Student: The target is the ESX secretion-associated protein EspG from Pseudonocardiaceae: MVATLTEVEFDLTWEALGLGERPYPIDVPSFGTTTAEREELRIGVIGSLTAKNLHDGRELDRELEDHLVLLARNDFSLDGLLSVGVPLRVLGVGQGSRSALAVQAGGEVRVGAAGPGGVVAEVAGMLPEVPAGPGNPVTLPKRVFHDAIDAYAAGGFANLEHALNRGGVSGRDLRTVTTLVESARSGGGQVAANAVDRVGRRTRTPVLNWFDTSAGRYLVLTSPQPDGSDWLTIGPVDPQRLAGRIRDLVDGVRA

The starting nanobody, numbered sequentially, is: QLQLVESGGGLVQAGGSMRLSCAASGTIAAFEMGWHRQAPGKQRELVAKIYKTSTDYDDSVKGRFTISRDNTKNTVYLQMNSLKVEDTAVYYCAAIGFFFDVEFYWGQGTQVTVSS

The two are predicted to dock like this:
Amino acid sequence: MVATLTEVEFDLTWEALGLGERPYPIDVPSFGTTTAEREELRIGVIGSLTAKNLHDGRELDRELEDHLVLLARNDFSLDGLLSVGVPLRVLGVGQGSRSALAVQAGGEVRVGAAGPGGVVAEVAGMLPEVPAGPGNPVTLPKRVFHDAIDAYAAGGFANLEHALNRGGVSGRDLRTVTTLVESARSGGGQVAANAVDRVGRRTRTPVLNWFDTSAGRYLVLTSPQPDGSDWLTIGPVDPQRLAGRIRDLVDGVRA
Amino acid sequence: QLQLVESGGGLVQAGGSMRLSCAASGTIAAFEMGWHRQAPGKQRELVAKIYKTSTDYDDSVKGRFTISRDNTKNTVYLQMNSLKVEDTAVYYCAAIGFFFDVEFYWGQGTQVTVSS
């Protein structure tokens, strides 16, 4: 069963269950400014959930409660910010054979079990089929790219070009990076995987980041260097390879 | 943290025009900017988006609405012409960043009510 909650329903239900901080990347405000206002909202939320058959006036639906608890406390998760026509905030979680998936879009949070293929398949299935873009990978220092994007934000294309050149990016690589920065986005996203060990320590992978242009999809990878600096490689990626990398993140953090 | 504040909403008769503005607290040149709307009881939907000079529109508003931006004022506009009752909604400004971490920013929304 998939439950559709308003943001106020999610907020008050999460609090009523005592689950602590909202689970990243779900971004729901805390409604009401006083204890009295929150109690009135809580009563209203019970009513609206009852109308949805998600509450019986005394207790929350057992299946929904189990999913919310799993979103709060789990063995592993895959978090995502996806721009797939609309912005989605996604959290898939697992513990043993149990799983849950939360998707926030358009002022609502949908909560349910992950499908038969599991959390990775569900998240990867949200992505449009965008082919790999043309061209070859380009590699540059992360600091140079960061400074160039700041320069672009401040002064547009000319500042972007100058900052890249000052950072040692020239010729074909300069054209590649400037073309990609100037290209209109049709979508993109990022994901990271998380796991909790037996002593309760949570480990989160670096984000896996991509963006879609009219010419195709590009992956952004960070490569740490022995001197402590980071380098970026921006290059084409097809749908199967991206899905495989998402699976590798989850498999790697669970290992 | 980028903050977005919409203005310009209100009551307008069908067939009329209205211009919405979205003021950003910082530089928007590297963001994809957009307008979304949410009618009562419906999911929020994309209306228009702009990155640099490239624009895209929902079919329901094409030819009637125009999105534009002024990067020197960090402001995005939505010109709405030939308004229909079904355009009644809360209109939200959005900014999406893709270069480092993905960033989603939303304004608080401005009500547009089109009366017949």
């Amino acid at each position: 069963m998939v439950a559709t909650l308003t943001e106020v329903e999610f907020d008050l239900t999460w609090e009523a269950l005592g689950l602590g901080e909202r689970p990243y990347p779900i971004d729901v405000p805390s409604f009401g400014t006083t204890t009295a206002e929150r109690e009135e909202l809580r009563i209203g939320v019970i009513g609206s959930l009852t109308a949805k058959n998600l509450h019986d006036g005394r207790e929350l639906d057992r299946e929904l409660e189990d999913h919310l608890v799993l979103l709060a406390r789990n063995d592993f998760s895959l978090d995502g910010l996806l721009s797939v026509g609309v912005p989605l905030r996604v959290l898939g979680v697992g513990q043993g054979s149990r799983s849950a998936l939360a998707v926030q879009a358009g002022g609502e949070v949908r909560v349910g079990a992950a499908g038969p293929g599991g959390v990775v398949a569900e998240v990867a299935g949200m992505l449009p089929e965008v082919p790999a873009g043309p061209g070859n990978p380009v590699t540059l220092p992360k600091r140079v790219f960061h400074d160039a994007i700041d320069a672009y934000a401040a002064g547009g294309f000319a500042n972007l070009e100058h900052a890249l050149n000052r950072g040692g990016v020239s010729g074909r690589d300069l054209r590649t990076v400037t073309t990609l920065v100037e290209s209109a986005r049709s979508g993109g996203g990022q994901v990271a995987a998380n796991a909790v060990d037996r002593v309760g320590r949570r480990t989160r992978t670096p984000v896996l980041n991509w963006f879609d242009t009219s010419a195709g999809r590009y992956l952004v990878l960070t490569s740490p260097q022995p001197d402590g600096s980071d380098w970026l490689t921006i290059g084409p990626v097809d749908p199967q390879r991206l899905a495989g990398r998402i699976r590798d993140l989850v498999d790697g953090v669970r290992a | 943290q980028l903050q977005l504040v919409e203005s310009g909403g209100g009551l307008v008769q069908a067939g009329g025009s209205m211009r919405l503005s979205c003021a950003a607290s910082g530089t928007i040149a590297a963001f994809e900017m957009g307008w979304h709307r949410q009618a009562p009881g419906k999911q929020r939907e994309l209306v228009a988006k702009i990155y640099k000079t490239s624009t895209d529109y929902d079919d329901s508003v094409k030819g009637r609405f125009t999105i534009s931006r002024d990067n020197t004022k960090n402001t995005v506009y939505l010109q709405m012409n030939s308004l229909k009752v079904e355009d009644t909604a809360v209109y939200y400004c959005a900014a999406i960043g893709f270069f480092f971490d993905v960033e989603f920013y939303w304004g608080q929304g401005t009500q547009v009510t089109v009366s017949s």

Tutor: Every structure here, and every gain, loss or unchanged result, is computed rather than measured.

Student: What comes of swapping alanine 30 to asparagine and phenylalanine 31 to methionine in CDR1?

Tutor: Predicted affinity is about the same, so the starting design remains the parent. Ala30 rests against target Tyr152, whereas Asn30 meets target Ile149 and Ala153 and hydrogen-bonds to Ile149's backbone. Losses elsewhere, including binder Thr27's contact with Ala153, may offset this. Neither residue at 31 steadily touches EspG.

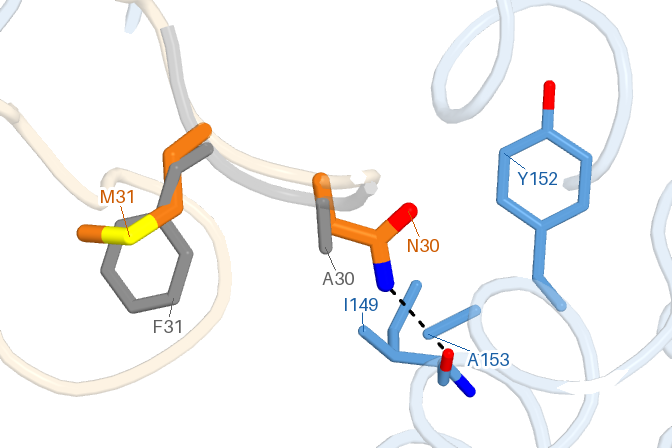
Alanine 30 to asparagine and phenylalanine 31 to methionine, with old side chains gray, new ones orange, and target Ile149, Tyr152 and Ala153 blue. Here and below, any dashes link polar atoms that lie close in one sampled model; the text follows the consensus of the predictions, so the two can differ.

Student: And phenylalanine 99 to glycine with aspartate 101 to threonine, in CDR3?

Tutor: Predicted affinity decreases sharply, and the variant cannot be placed reliably. Phe99 packs against target Phe145, Ile149, Val181 and Arg185, while Asp101 only grazes EspG. Removing the ring from that largely hydrophobic patch is the likelier cause, though the swaps are not separated.

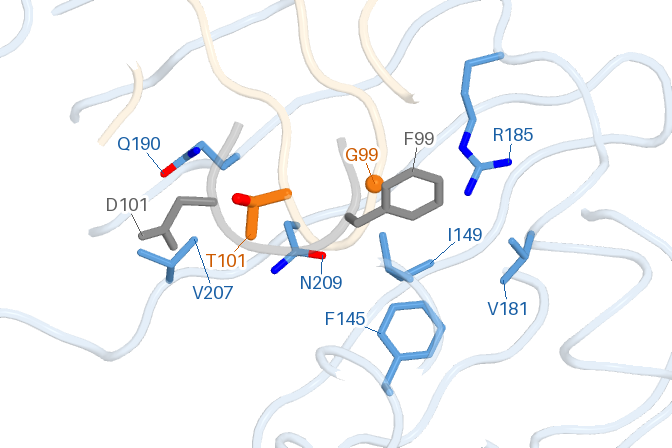
Phenylalanine 99 to glycine and aspartate 101 to threonine, with target Phe145, Ile149, Val181 and Gln190.

Student: What about tyrosine 51 to tryptophan in CDR2, with phenylalanine 98 to arginine in CDR3?

Tutor: This is a far poorer predicted binder. Phe98 lies over target Ser83, Arg185, Gly187 and Gly188. Arg98 makes backbone hydrogen bonds but brings its positive charge near Arg185, which may repel it. Trp51 barely reaches EspG, losing tyrosine's hydrogen bond to the target's Val181 backbone.

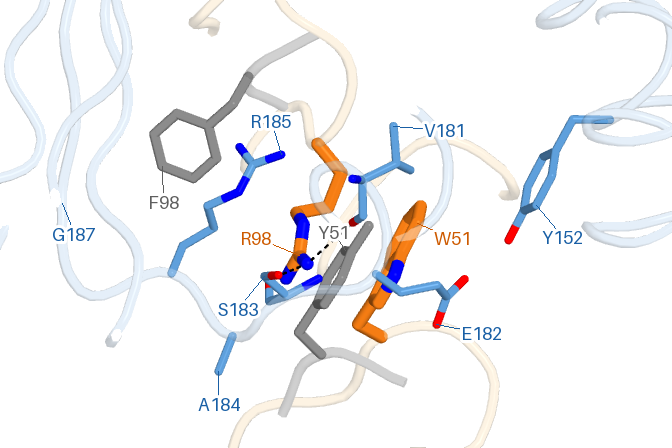
Tyrosine 51 to tryptophan and phenylalanine 98 to arginine, with target Val181, Ser183 and Arg185.

Student: How does phenylalanine 104 to leucine, in CDR3, fare alone?

Tutor: It is predicted to destabilize the complex greatly. Phe104 contacts target Leu81, Leu82, Pro87 and Arg89. Leucine gains a backbone hydrogen bond to Arg89 but loses both target leucines, suggesting that this site needs the ring's reach as well as its hydrophobicity.

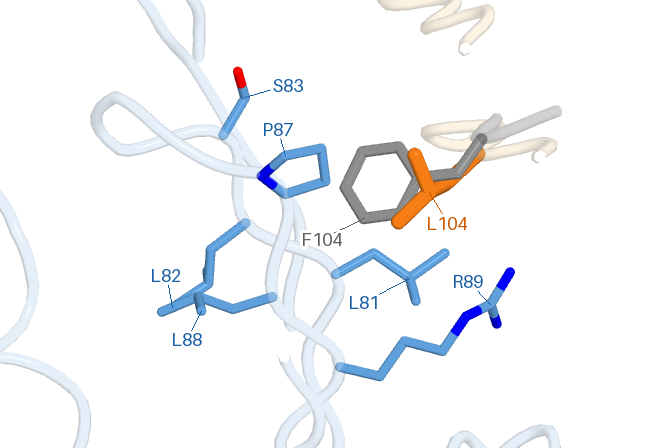
Phenylalanine 104 to leucine, with target Leu81, Leu82, Pro87 and Arg89.

Student: And isoleucine 96 to arginine, also in CDR3?

Tutor: That is expected to hurt badly. Ile96 only brushes target Ser83 and Pro87, and the variant has no dependable pose, so contacts explain little. Perhaps a long, charged side chain fits poorly there or disturbs the loop.

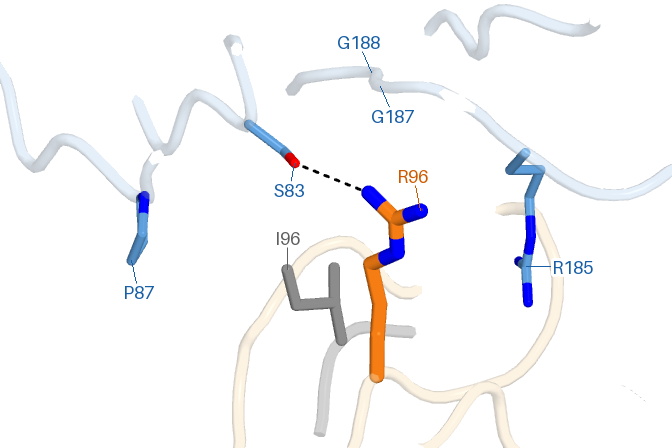
Isoleucine 96 to arginine, with target Ser83, Pro87 and Arg185.

Student: What does phenylalanine 104 to glutamine do?

Tutor: Predicted affinity decreases steeply, leaving the binding arrangement uncertain. A polar amide is probably a poor substitute for the ring against target Leu81, Leu82 and Pro87.

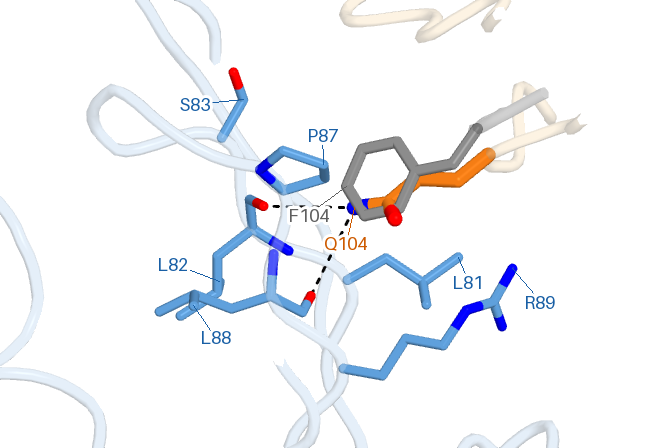
Phenylalanine 104 to glutamine, with target Leu81, Leu82 and Pro87.

Student: And phenylalanine 98 to tyrosine?

Tutor: Predicted affinity increases, and this variant becomes the parent. Tyr98 keeps the ring's contacts with target Ser83, Arg185, Gly187 and Gly188 and adds a hydrogen bond to Ser83. Glycines leave room for a flat ring against the strand, and the added hydroxyl plausibly supplies the gain.

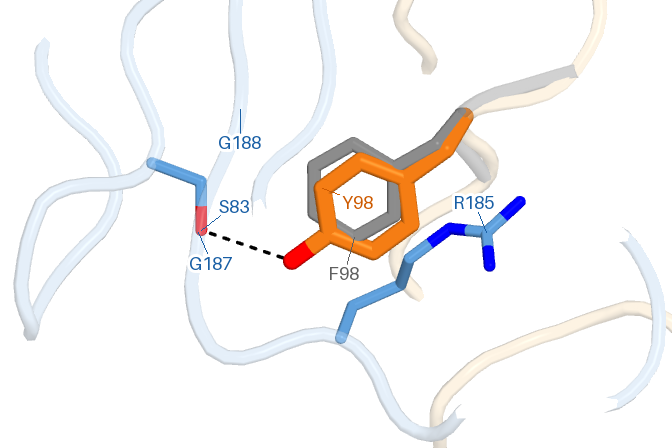
Phenylalanine 98 to tyrosine, with target Ser83, Arg185, Gly187 and Gly188.

Student: What about tyrosine 51 to tryptophan with phenylalanine 100 to leucine, in CDR3?

Tutor: The pair is predicted to stabilize the complex, and both swaps carry forward. Trp51 hydrogen-bonds to the target backbone at Glu182 and Ser183 instead of Val181. Leu100 keeps Phe100's contact with target His146 and backbone bond to Asn209, adding Lys142 and Phe145. Either swap could be responsible, but tryptophan's acceptance here casts suspicion on Arg98 in the earlier pairing.

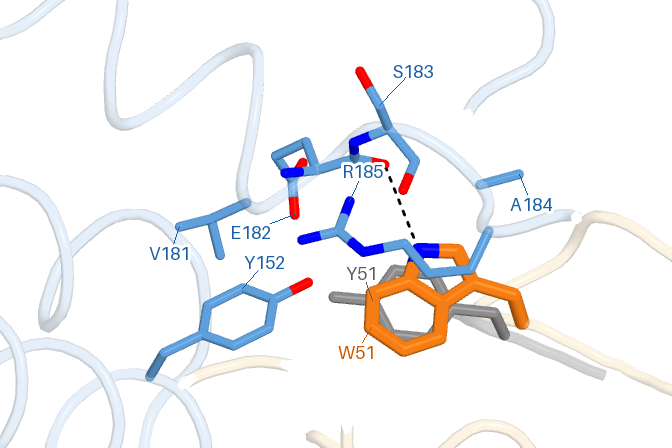
Tyrosine 51 to tryptophan, with target Val181, Glu182, Ser183 and Ala184.

Student: And alanine 30 to valine with aspartate 101 to proline?

Tutor: Together they are expected to enhance affinity, giving a new parent. In the preceding parent, Ala30 only skims target Ile149, Tyr152 and Ala153; the larger Val30 packs against this hydrophobic helix face. Pro101, like aspartate, hardly touches EspG but might stiffen CDR3, where Leu100 gains a backbone hydrogen bond to target His146. The credit cannot be divided.

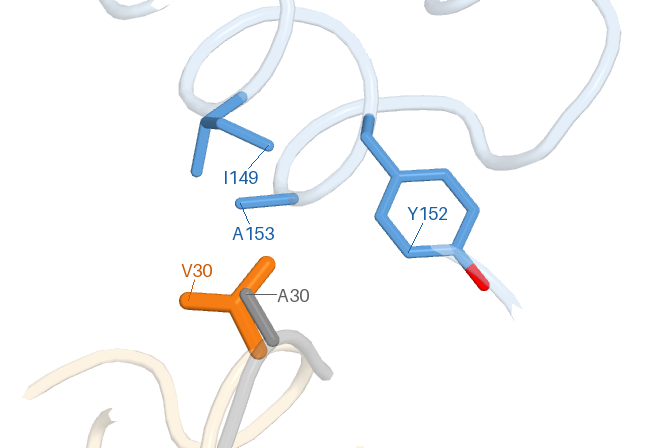
Alanine 30 to valine, with target Ile149, Tyr152 and Ala153.

Student: What follows from valine 30 to asparagine and tyrosine 98 to glutamate?

Tutor: Predicted affinity decreases greatly, with no trustworthy pose. The swaps remove valine's hydrophobic side chain and the ring that bonds to target Ser83. Since Asn30 is tolerated in an earlier variant, Glu98 is the stronger suspect, despite the positive target Arg185 nearby.

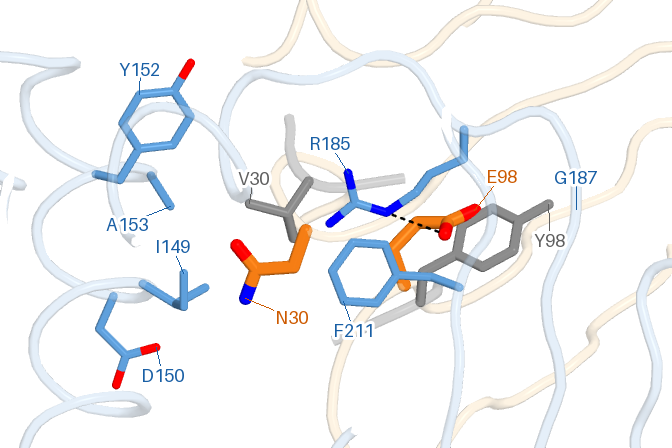
Valine 30 to asparagine and tyrosine 98 to glutamate, with target Ile149, Tyr152, Arg185 and Gly187.

Student: How about tryptophan 51 to histidine with proline 101 to leucine?

Tutor: This variant is a poorer predicted binder. The smaller His51 loses target Tyr152, and its hydrogen bond shifts from the backbone of target Glu182 to that of Arg185. Leu101 remains peripheral. Less ring surface or a looser loop could explain it.

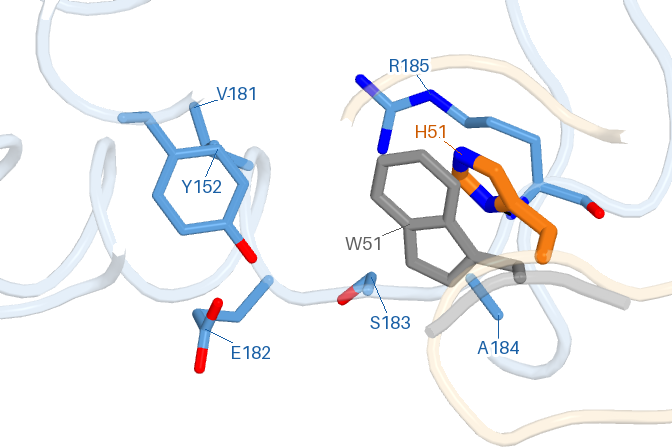
Tryptophan 51 to histidine, with target Tyr152, Glu182 and Arg185.

Student: And tryptophan 51 to glycine with tyrosine 98 to lysine?

Tutor: These are expected to reduce affinity severely, and no reliable complex emerges. Glycine cannot replace tryptophan's packing against target Tyr152 and Ala184, while lysine, like arginine, may be repelled by target Arg185.

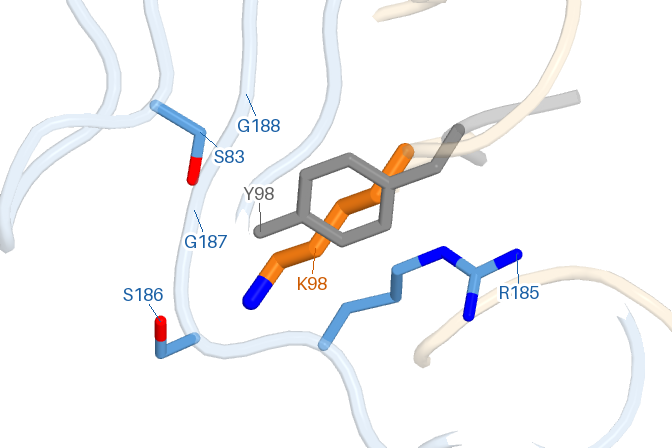
Tyrosine 98 to lysine, with target Ser83, Arg185 and Gly187.

Student: What about lysine 52 to glutamate in CDR2, with isoleucine 96 to methionine?

Tutor: They are predicted to destabilize the complex strongly. Lys52's salt bridge to target Glu182 disappears, as does Trp51's bond to that residue's backbone. Glu52 hydrogen-bonds to target Tyr152 and Met96 settles against target Pro87, apparently without compensating. Charge reversal is a plausible cause, though not isolated.

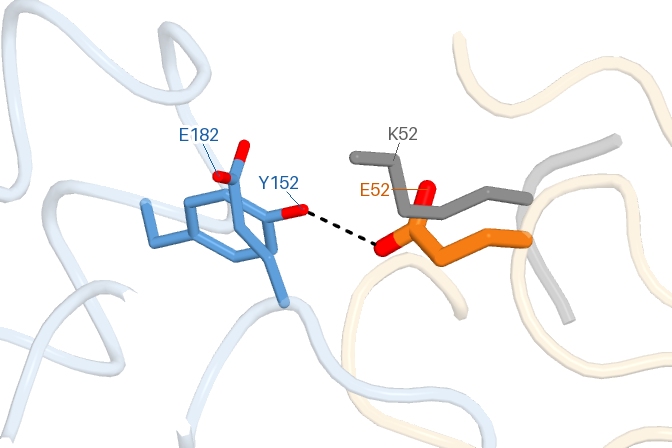
Lysine 52 to glutamate, with target Tyr152 and Glu182.

Student: And phenylalanine 99 to proline with phenylalanine 104 to isoleucine?

Tutor: The combination is expected to hurt. Pro99 leaves target Phe145, Ile149 and Val181 for Asn209, Phe211 and Val220. Ile104 retains target Leu81, Pro87 and Arg89 but loses Leu82, Ser83 and Leu88, and binder Tyr98 loses its hydrogen bond. The smaller side chains seem to cover the original patches less well.

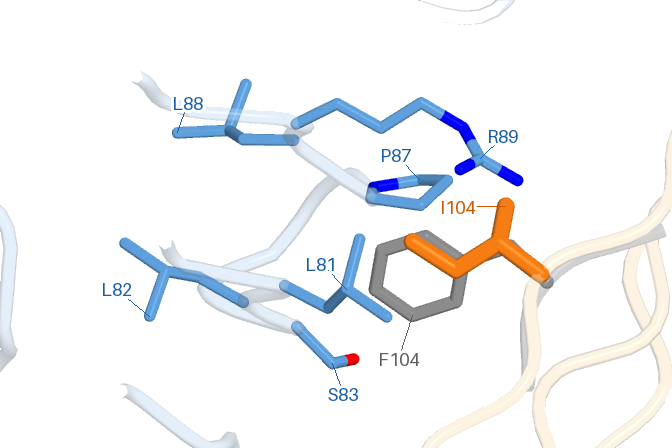
Phenylalanine 104 to isoleucine, with target Leu81, Leu82, Pro87 and Leu88.

Student: What of leucine 100 to aspartate with phenylalanine 104 to arginine?

Tutor: Predicted affinity decreases sharply, and the variant's placement is uncertain. Leu100 contacts target Val207 and Leu232, and Phe104 covers the target patch around Leu81. Burying charges against either greasy surface is probably costly.

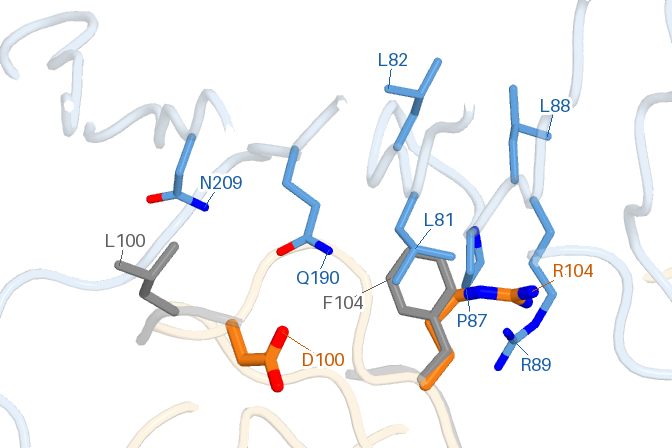
Leucine 100 to aspartate and phenylalanine 104 to arginine, laid onto the parent's pose, with target Leu81, Pro87, Arg89 and Asn209.

Student: Which design ranks highest overall?

Tutor: The parent carrying Val30, Trp51, Tyr98, Leu100 and Pro101, a far better predicted binder than the start, with a confidently modelled interface: QLQLVESGGGLVQAGGSMRLSCAASGTIAVFEMGWHRQAPGKQRELVAKIWKTSTDYDDSVKGRFTISRDNTKNTVYLQMNSLKVEDTAVYYCAAIGYFLPVEFYWGQGTQVTVSS

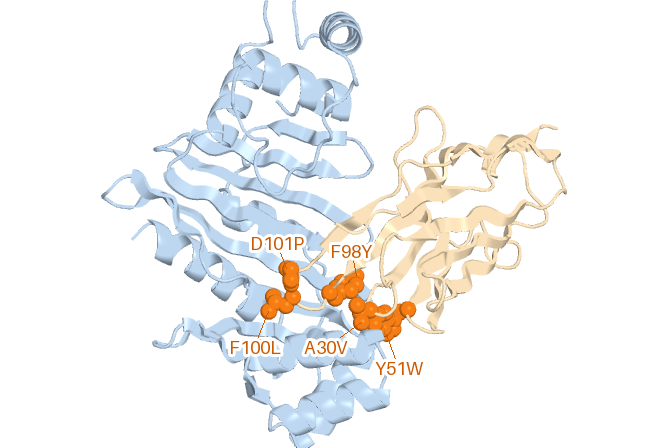
The final complex, with EspG pale blue, the nanobody pale orange and side chains that differ from the start as orange spheres.

Student: What does EspG want from a binder?

Tutor: The predictions favor a largely hydrophobic CDR3. Tyr98 lies over the target's glycines and bonds to its Ser83, Phe99 covers target Phe145, Ile149 and Val181, and Phe104 spans the strands around target Leu81 and Pro87. Binder Leu100 and Val102 add packing and backbone hydrogen bonds. Beyond CDR3, they favor a small hydrophobic residue at 30, a large aromatic at 51 and a positive charge at 52 facing target Glu182, though these preferences, like those at 99, 100 and 101, rest on paired swaps. They disfavor shrinking 99 or 104, reversing the charge at 52, and placing charges at 96, 98, 100 or 104.